# Mutating a minibinder against very short patch repair endonuclease

The target is a bacterial very short patch repair endonuclease: MADVHDAPTRSRNMAAIRGADTGPELRIRRALHARGFRYRLHVKTLPGKPDLVFPGLGAVVFINGCFWHGHDCALFKWPKSREDFWRAKISGNIARDAAQFTELRARGWRVARVWDCALRGREKRPFDEVISQLSLWLRSDRPETDLTGRGAE

The starting design is a 74-residue minibinder: QLRVIRDIKKGKVFVLYKEKKSYKVIKAIADPKGKVEIKIITISKKDFKKLKKLIKSKNKKEALKLIKKLFKKQ

The site is a helical surface of the target running from E83 to E103, together with loop residues G70, D72 and W78. It begins with acidic E83 and D84, continues past R87, and has a middle rich in small residues: A88, S91, G92 and A95. The binder lays the strands of a β-sheet across it.

Every structure and outcome here is a computed prediction, and none is a measurement of binding. Each candidate is made from the incumbent, the best design so far, and compared with it.

## K18→H

With K18→H, the modelled interface is essentially unchanged. On the binder's second strand, the lysine only grazes target E83 and the histidine makes no lasting contact, so little seems to be at stake. The starting design remains the incumbent.

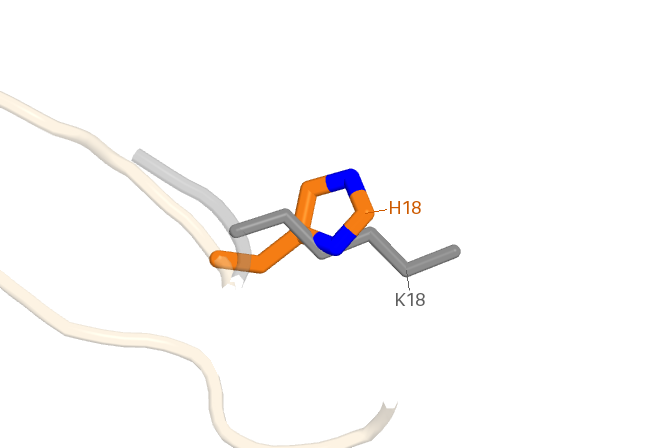
K18→H, with the old side chain in gray and the new one in orange; target residues, blue in these close-ups, are too distant to appear here. In every panel, a dashed line is a polar contact in that particular model; the text counts only contacts that most of the models share.

## Y17→W, I26→H, A28→L and G34→D

This candidate combines Y17→W, I26→H, A28→L and G34→D, and the modelled interface deteriorates sharply, leaving no reliable pose. In the incumbent, binder Y17 hydrogen-bonds to target D84, I26 and A28 lie against target S91, and the G34 backbone bonds to target R96. Enlarging residues so close to the helix could crowd it, but the mutations cannot be judged separately.

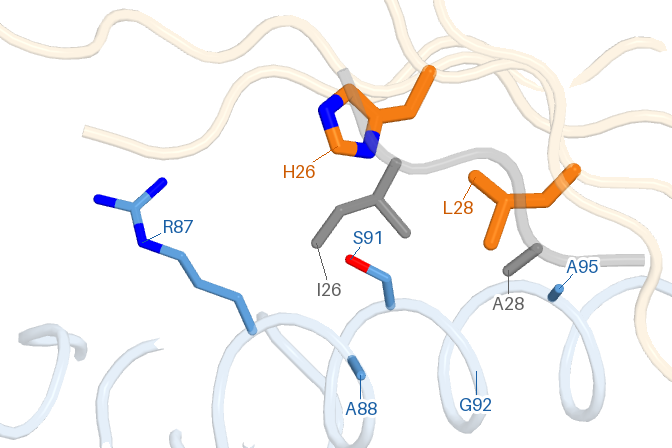
A28→L and I26→H near target R87, A88, S91, G92 and A95.

## A30→T and P32→A

Pairing A30→T with P32→A makes the modelled interface deteriorate badly, and no convincing placement emerges. Binder A30, on the third strand, rests on target A95 and R96. In the following loop, P32 meets target E103 and makes a backbone hydrogen bond to Q100. Losing proline's rigidity might loosen that loop, though either mutation could be responsible.

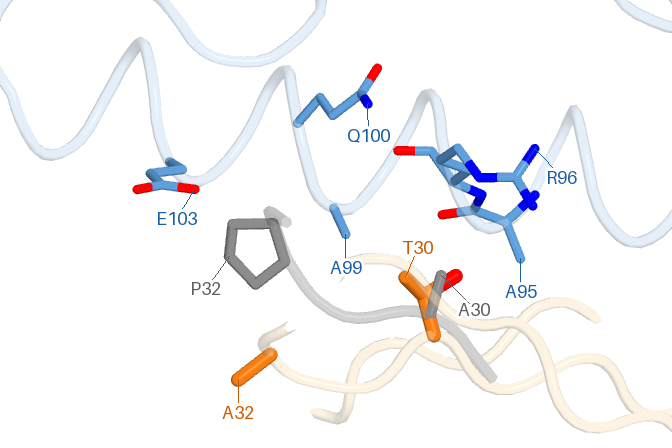
A30→T and P32→A beside target A95, R96, A99, Q100 and E103.

## L16→I and A28→E

After L16→I and A28→E, the modelled interface deteriorates severely and the pose becomes uncertain. Binder L16 merely brushes target R87, whereas A28 sits against target S91. A long, charged side chain in place of that methyl group is the likelier problem, although it is not tested alone.

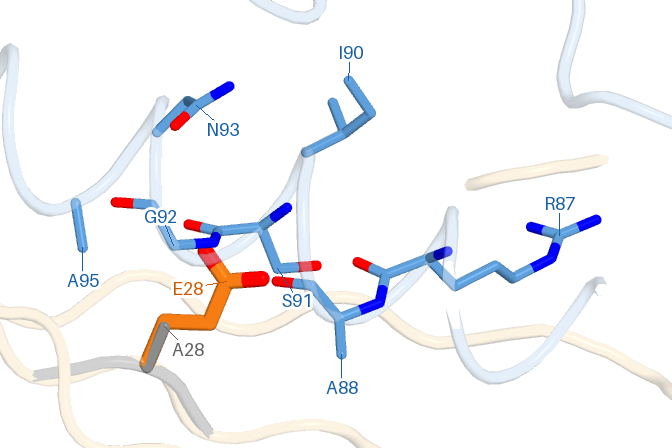
A28→E laid onto the incumbent's pose, among target residues including R87, A88, S91 and G92.

## V36→N

On its own, V36→N causes the modelled interface to deteriorate drastically, with no dependable pose. The valine, on the binder's fourth strand, covers target G92 and contacts R96. Glycine leaves the helix backbone exposed, which suits a compact nonpolar partner. Asparagine probably fails because it is polar and less inclined to form a strand.

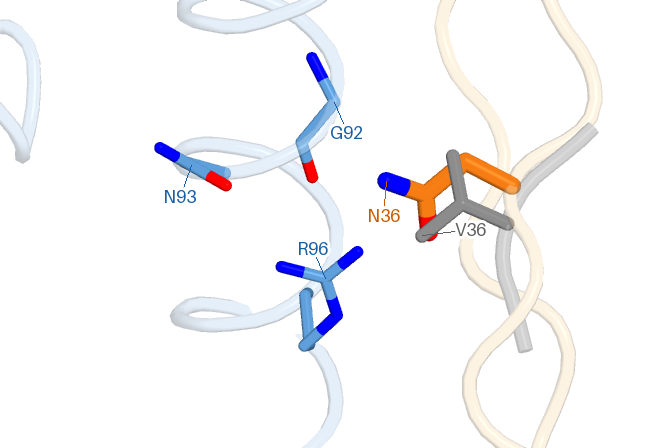
V36→N opposite target G92, N93 and R96.

## E19→Q

With E19→Q, the modelled interface improves. The glutamate on the binder's second strand holds a negative charge near target E83 and D84. Glutamine has similar reach without the charge and hydrogen-bonds to E83, while binder I38 gains contact with target A88. Relief of repulsion is the natural explanation, and this candidate becomes the incumbent.

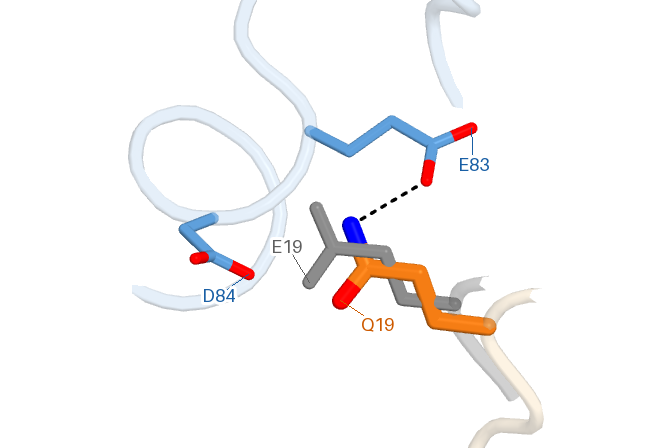
E19→Q beside target E83 and D84.

## G11→I, V13→N, Q19→R and I26→Y

Under G11→I, V13→N, Q19→R and I26→Y, the modelled interface deteriorates greatly. Binder V13 packs against target I94 and A95, but asparagine only skims A95. R19 gives up the bond to target E83 despite its complementary charge, and I11 finds no steady partner. Binder Y26 gains a hydrogen bond to target D84 as Y17 switches from D84 to E83. Lost hydrophobic packing plausibly contributes, and the incumbent stands.

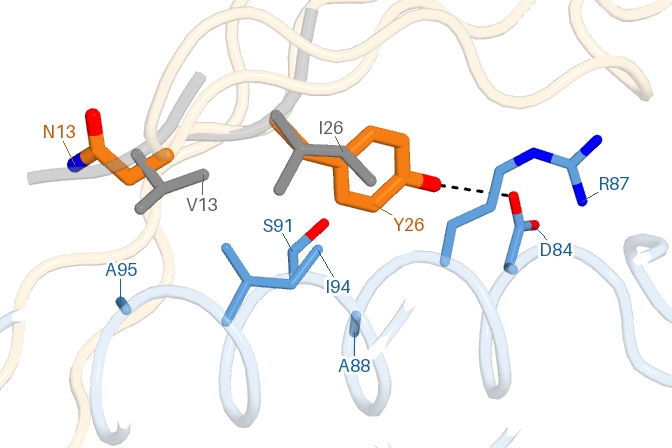
I26→Y and V13→N with target D84, R87, A88, S91, I94 and A95.

## I8→P and Y17→W

The modelled interface improves when I8→P accompanies Y17→W. The binder's tyrosine bonds to target D84 and leans on R87; the broader tryptophan spans E83, D84 and R87 and hydrogen-bonds to E83. Binder Q19 gains a bond to D84. In the binder's loop, P8 drops slight contacts with target A98 and T102. The contacts point to tryptophan, though proline may help by stiffening the loop. Both are carried forward.

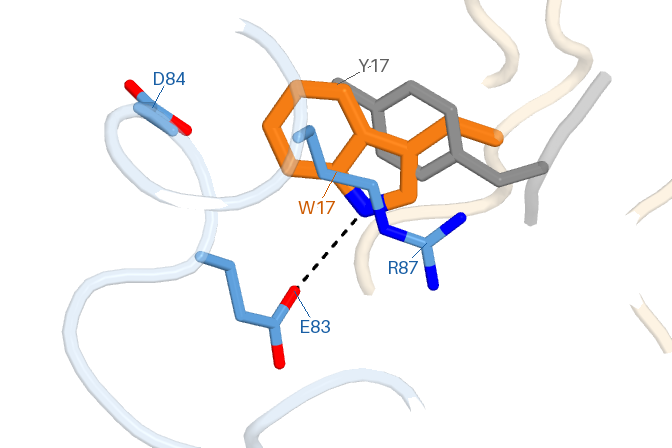
Y17→W against target E83, D84 and R87.

## L2→E and A28→H

Introducing L2→E and A28→H makes the modelled interface deteriorate steeply, leaving no trustworthy pose. Binder L2 lies against target G70, H71, D72, F76 and W78, so glutamate could be repelled by D72. Histidine again puts bulk where binder A28 meets target S91. Either could do the damage.

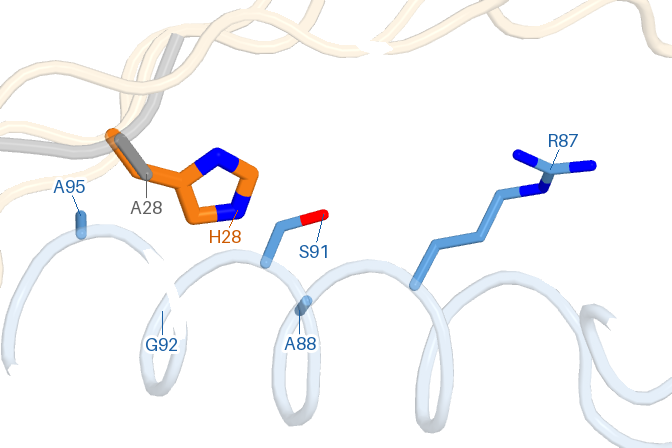
A28→H facing target R87, A88, S91, G92 and A95.

## I38→V

Trimming the binder's fourth strand with I38→V makes the modelled interface deteriorate. Isoleucine lightly touches target A88 and G92, and valine actually packs against A88, so the local contacts do not explain the result. Elsewhere, binder L2, V15 and Q19 lose contacts with target G70, S91 and D84, respectively, suggesting a shift in seating. Isoleucine stays.

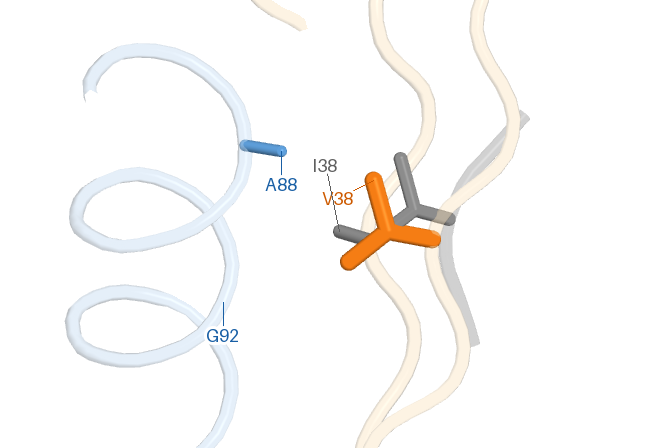
I38→V next to target A88 and G92.

## L2→I, A28→L, K33→L and V36→L

For L2→I, A28→L, K33→L and V36→L, the modelled interface deteriorates heavily and has no settled pose. Binder L2 contacts the target's loops, and K33 only grazes target Q100. A28 and V36 face target S91 and G92, where longer side chains might hold the sheet off the helix. Greasier residues are evidently not enough.

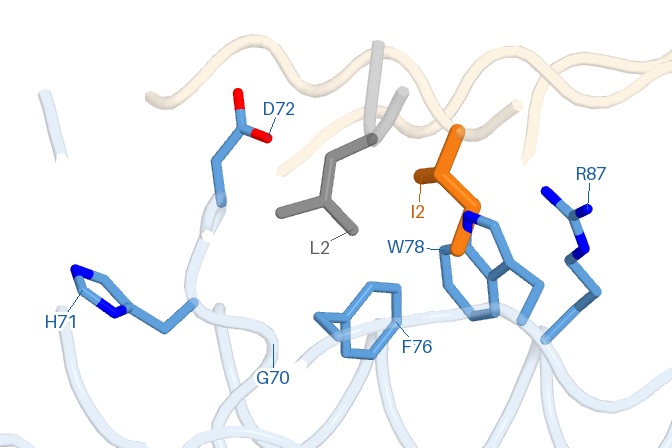
L2→I laid onto the incumbent's pose, with target G70, H71, D72, F76, W78 and R87.

## V13→W, W17→Q, I26→T and P32→Y

Together, V13→W, W17→Q, I26→T and P32→Y make the modelled interface deteriorate sharply, with no credible placement. Binder positions 17 and 26 lose nonpolar surface that covers target R87. Large rings replace V13 at target I94 and A95, and P32 at target Q100 and E103. Too much changes to single out a cause.

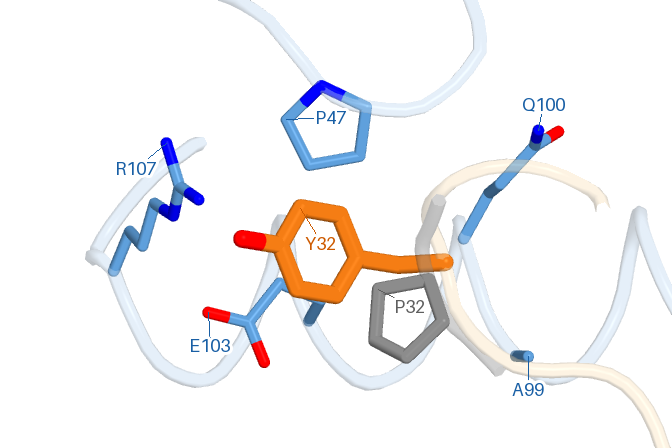
P32→Y near target P47, A99, Q100, E103 and R107.

## W17→F, A30→T, P32→A and I38→N

With W17→F, A30→T, P32→A and I38→N, the modelled interface deteriorates. Binder F17 keeps target R87 but lacks the ring NH that bonded to E83. A32 loses target Q100 and E103, N38 just reaches target A88, and T30 adds contact with target A99. The same mutations at 30 and 32 earlier left no reliable pose, so their effect seems to depend on context. None is kept.

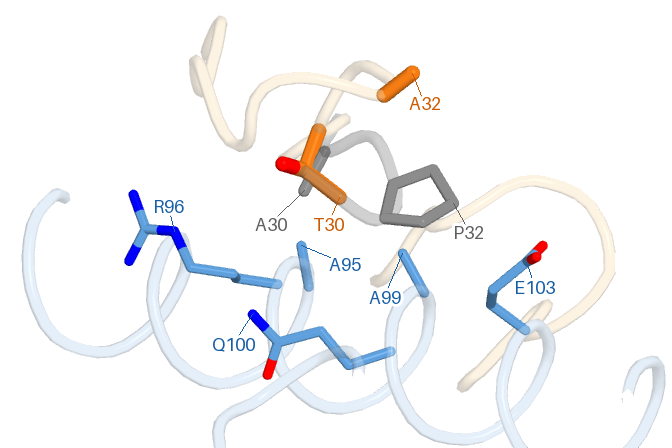
A30→T and P32→A alongside target A95, R96, A99, Q100 and E103.

## Q1→G, L2→S, G11→A and I26→L

Combining Q1→G, L2→S, G11→A and I26→L improves the modelled interface. The binder's N-terminus releases the target's loops, including a backbone bond to W78. Binder R6 now hydrogen-bonds to the backbone of target G70 and lies along I94. A11 packs against target A99, and L26 adds target A88 to its contact with R87, while Q19 loses its bond to D84.

The smaller terminal residues may make room for R6, but no mutation can be credited alone. All four enter the incumbent.

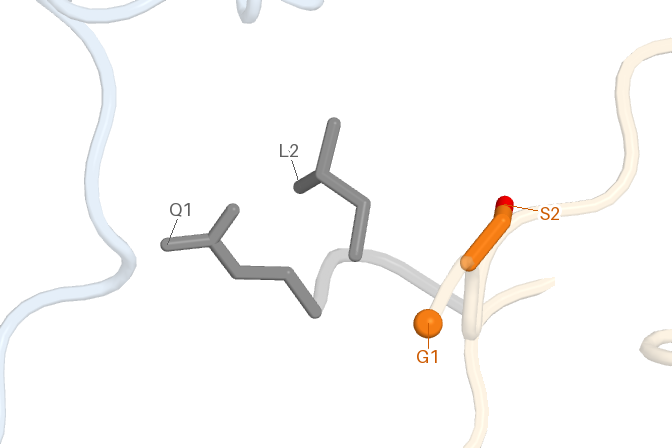
L2→S and Q1→G, with the old binder laid onto the new pose and no target residue near enough to draw.

## A11→G, L26→V, D31→R and I40→L

The set A11→G, L26→V, D31→R and I40→L makes the modelled interface deteriorate markedly. Binder G11 loses target A99, V26 keeps target A88 but not R87, and R6 loses its bond to target G70. Binder L40 still meets target D84, while R31 gives up only a faint touch on A99. Thinner packing is a reasonable reading, and the incumbent holds.

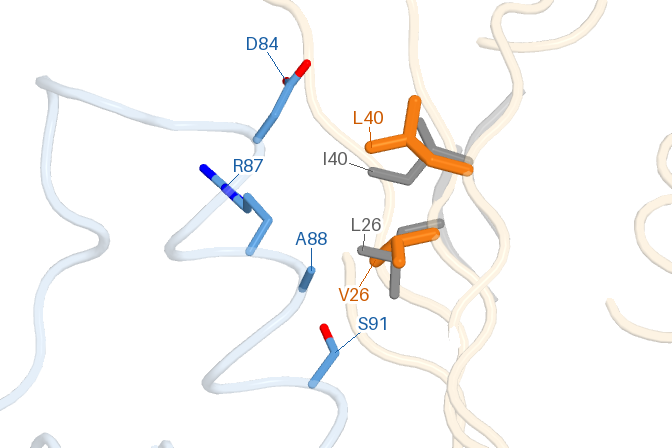
L26→V and I40→L by target D84, R87, A88 and S91.

## A11→V and L26→W

Enlarging the same positions with A11→V and L26→W makes the modelled interface deteriorate a great deal. Binder V11 adds target A98 and W26 adds target D84. However, binder R6 loses target G70 and I94, and W17 loses D84. The extra bulk may displace the sheet at a cost the new contacts cannot repay.

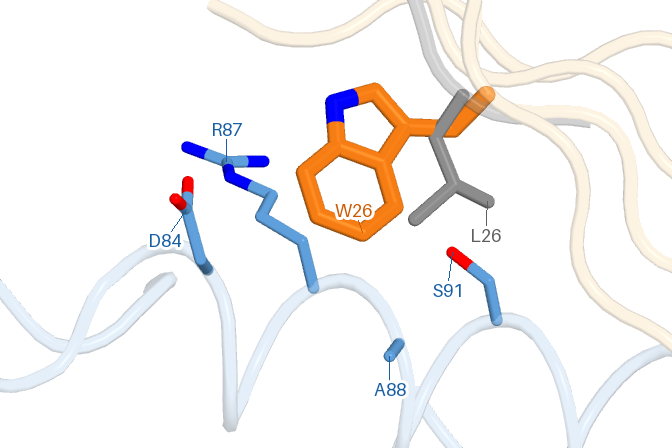
L26→W against target D84, R87, A88 and S91.

## V13→M, Q19→M, V36→L and I38→E

When V13→M, Q19→M, V36→L and I38→E are combined, the modelled interface deteriorates severely and no clear pose remains. Longer chains replace the binder valines at target I94, A95 and G92, a charge arrives opposite target A88, and the amide beside target E83 disappears. Crowding and a partly buried charge are both possible causes.

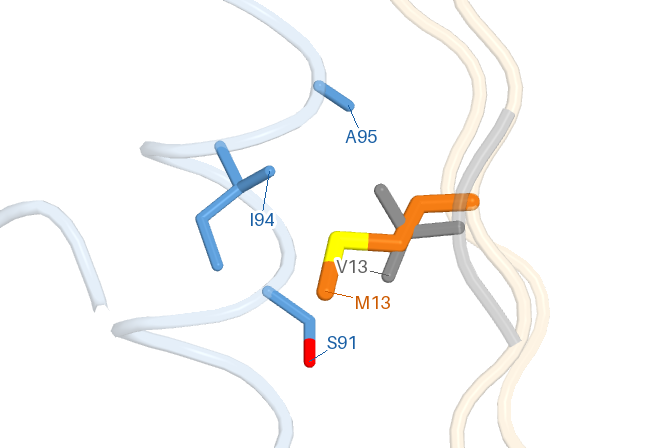
V13→M near target S91, I94 and A95.

## R6→Y and W17→F

With R6→Y and W17→F, the modelled interface deteriorates substantially. On the binder's first strand, tyrosine keeps target I94 but loses arginine's hydrogen bond to the G70 backbone. F17 keeps target R87 but loses D84, as do binder I40 and the K24 salt bridge. Both regions seem to loosen despite new contacts elsewhere, so the incumbent is retained.

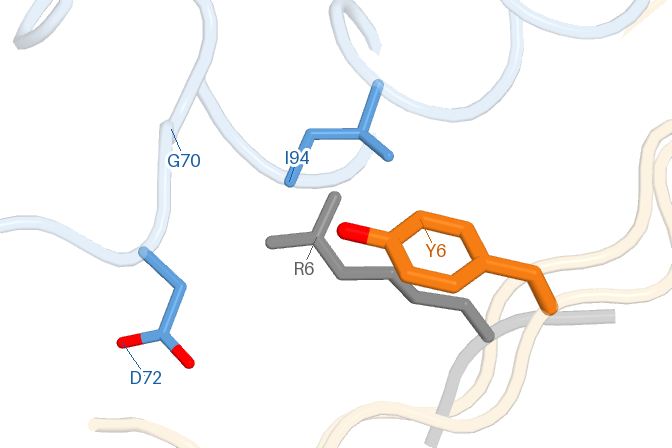
R6→Y with target G70, D72 and I94.

## What this target wants from a binder

The best design carries Q1→G, L2→S, I8→P, G11→A, Y17→W, E19→Q and I26→L: GSRVIRDPKKAKVFVLWKQKKSYKVLKAIADPKGKVEIKIITISKKDFKKLKKLIKSKNKKEALKLIKKLFKKQ

Its modelled interface is confidently placed and improves greatly on the starting one.

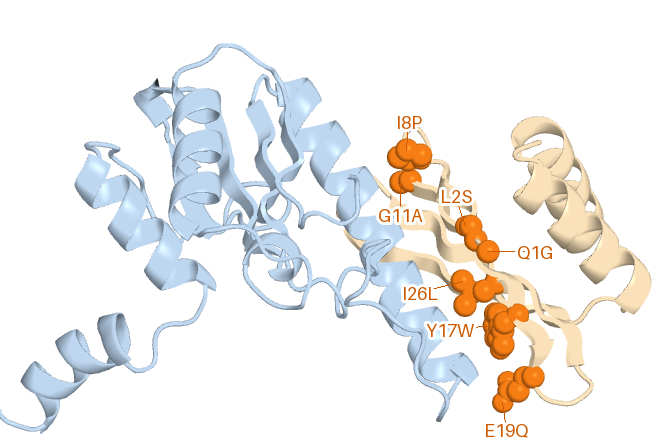
The final complex, with the target in pale blue, the binder in pale orange and side chains that differ from the start as orange spheres.

Along the target's helix, the predictions favor a low, nonpolar sheet surface. Binder A11 meets target A99, V13 meets I94 and A95, A28 meets S91, A30 meets A95, and V36 covers G92, with the G34 backbone bonding to R96. Medium aliphatic residues, L26 and I38, suit target A88.

At the acidic end, they favor neutral Q19 beside target E83, broad W17 over target D84 and R87, and binder K24 and I40 against D84. At the target's loops, binder V4 and V15 contact W78 and R6 bonds to the G70 backbone, while the N-terminus need not touch at all.

The firmest lessons come from single mutations: avoid negative charge at binder position 19, keep valine rather than asparagine at 36, and do not shorten I38 to valine. Evidence from combinations also argues against enlarging A28, V13 or V36, putting an aromatic residue at 26, or replacing W17 or R6.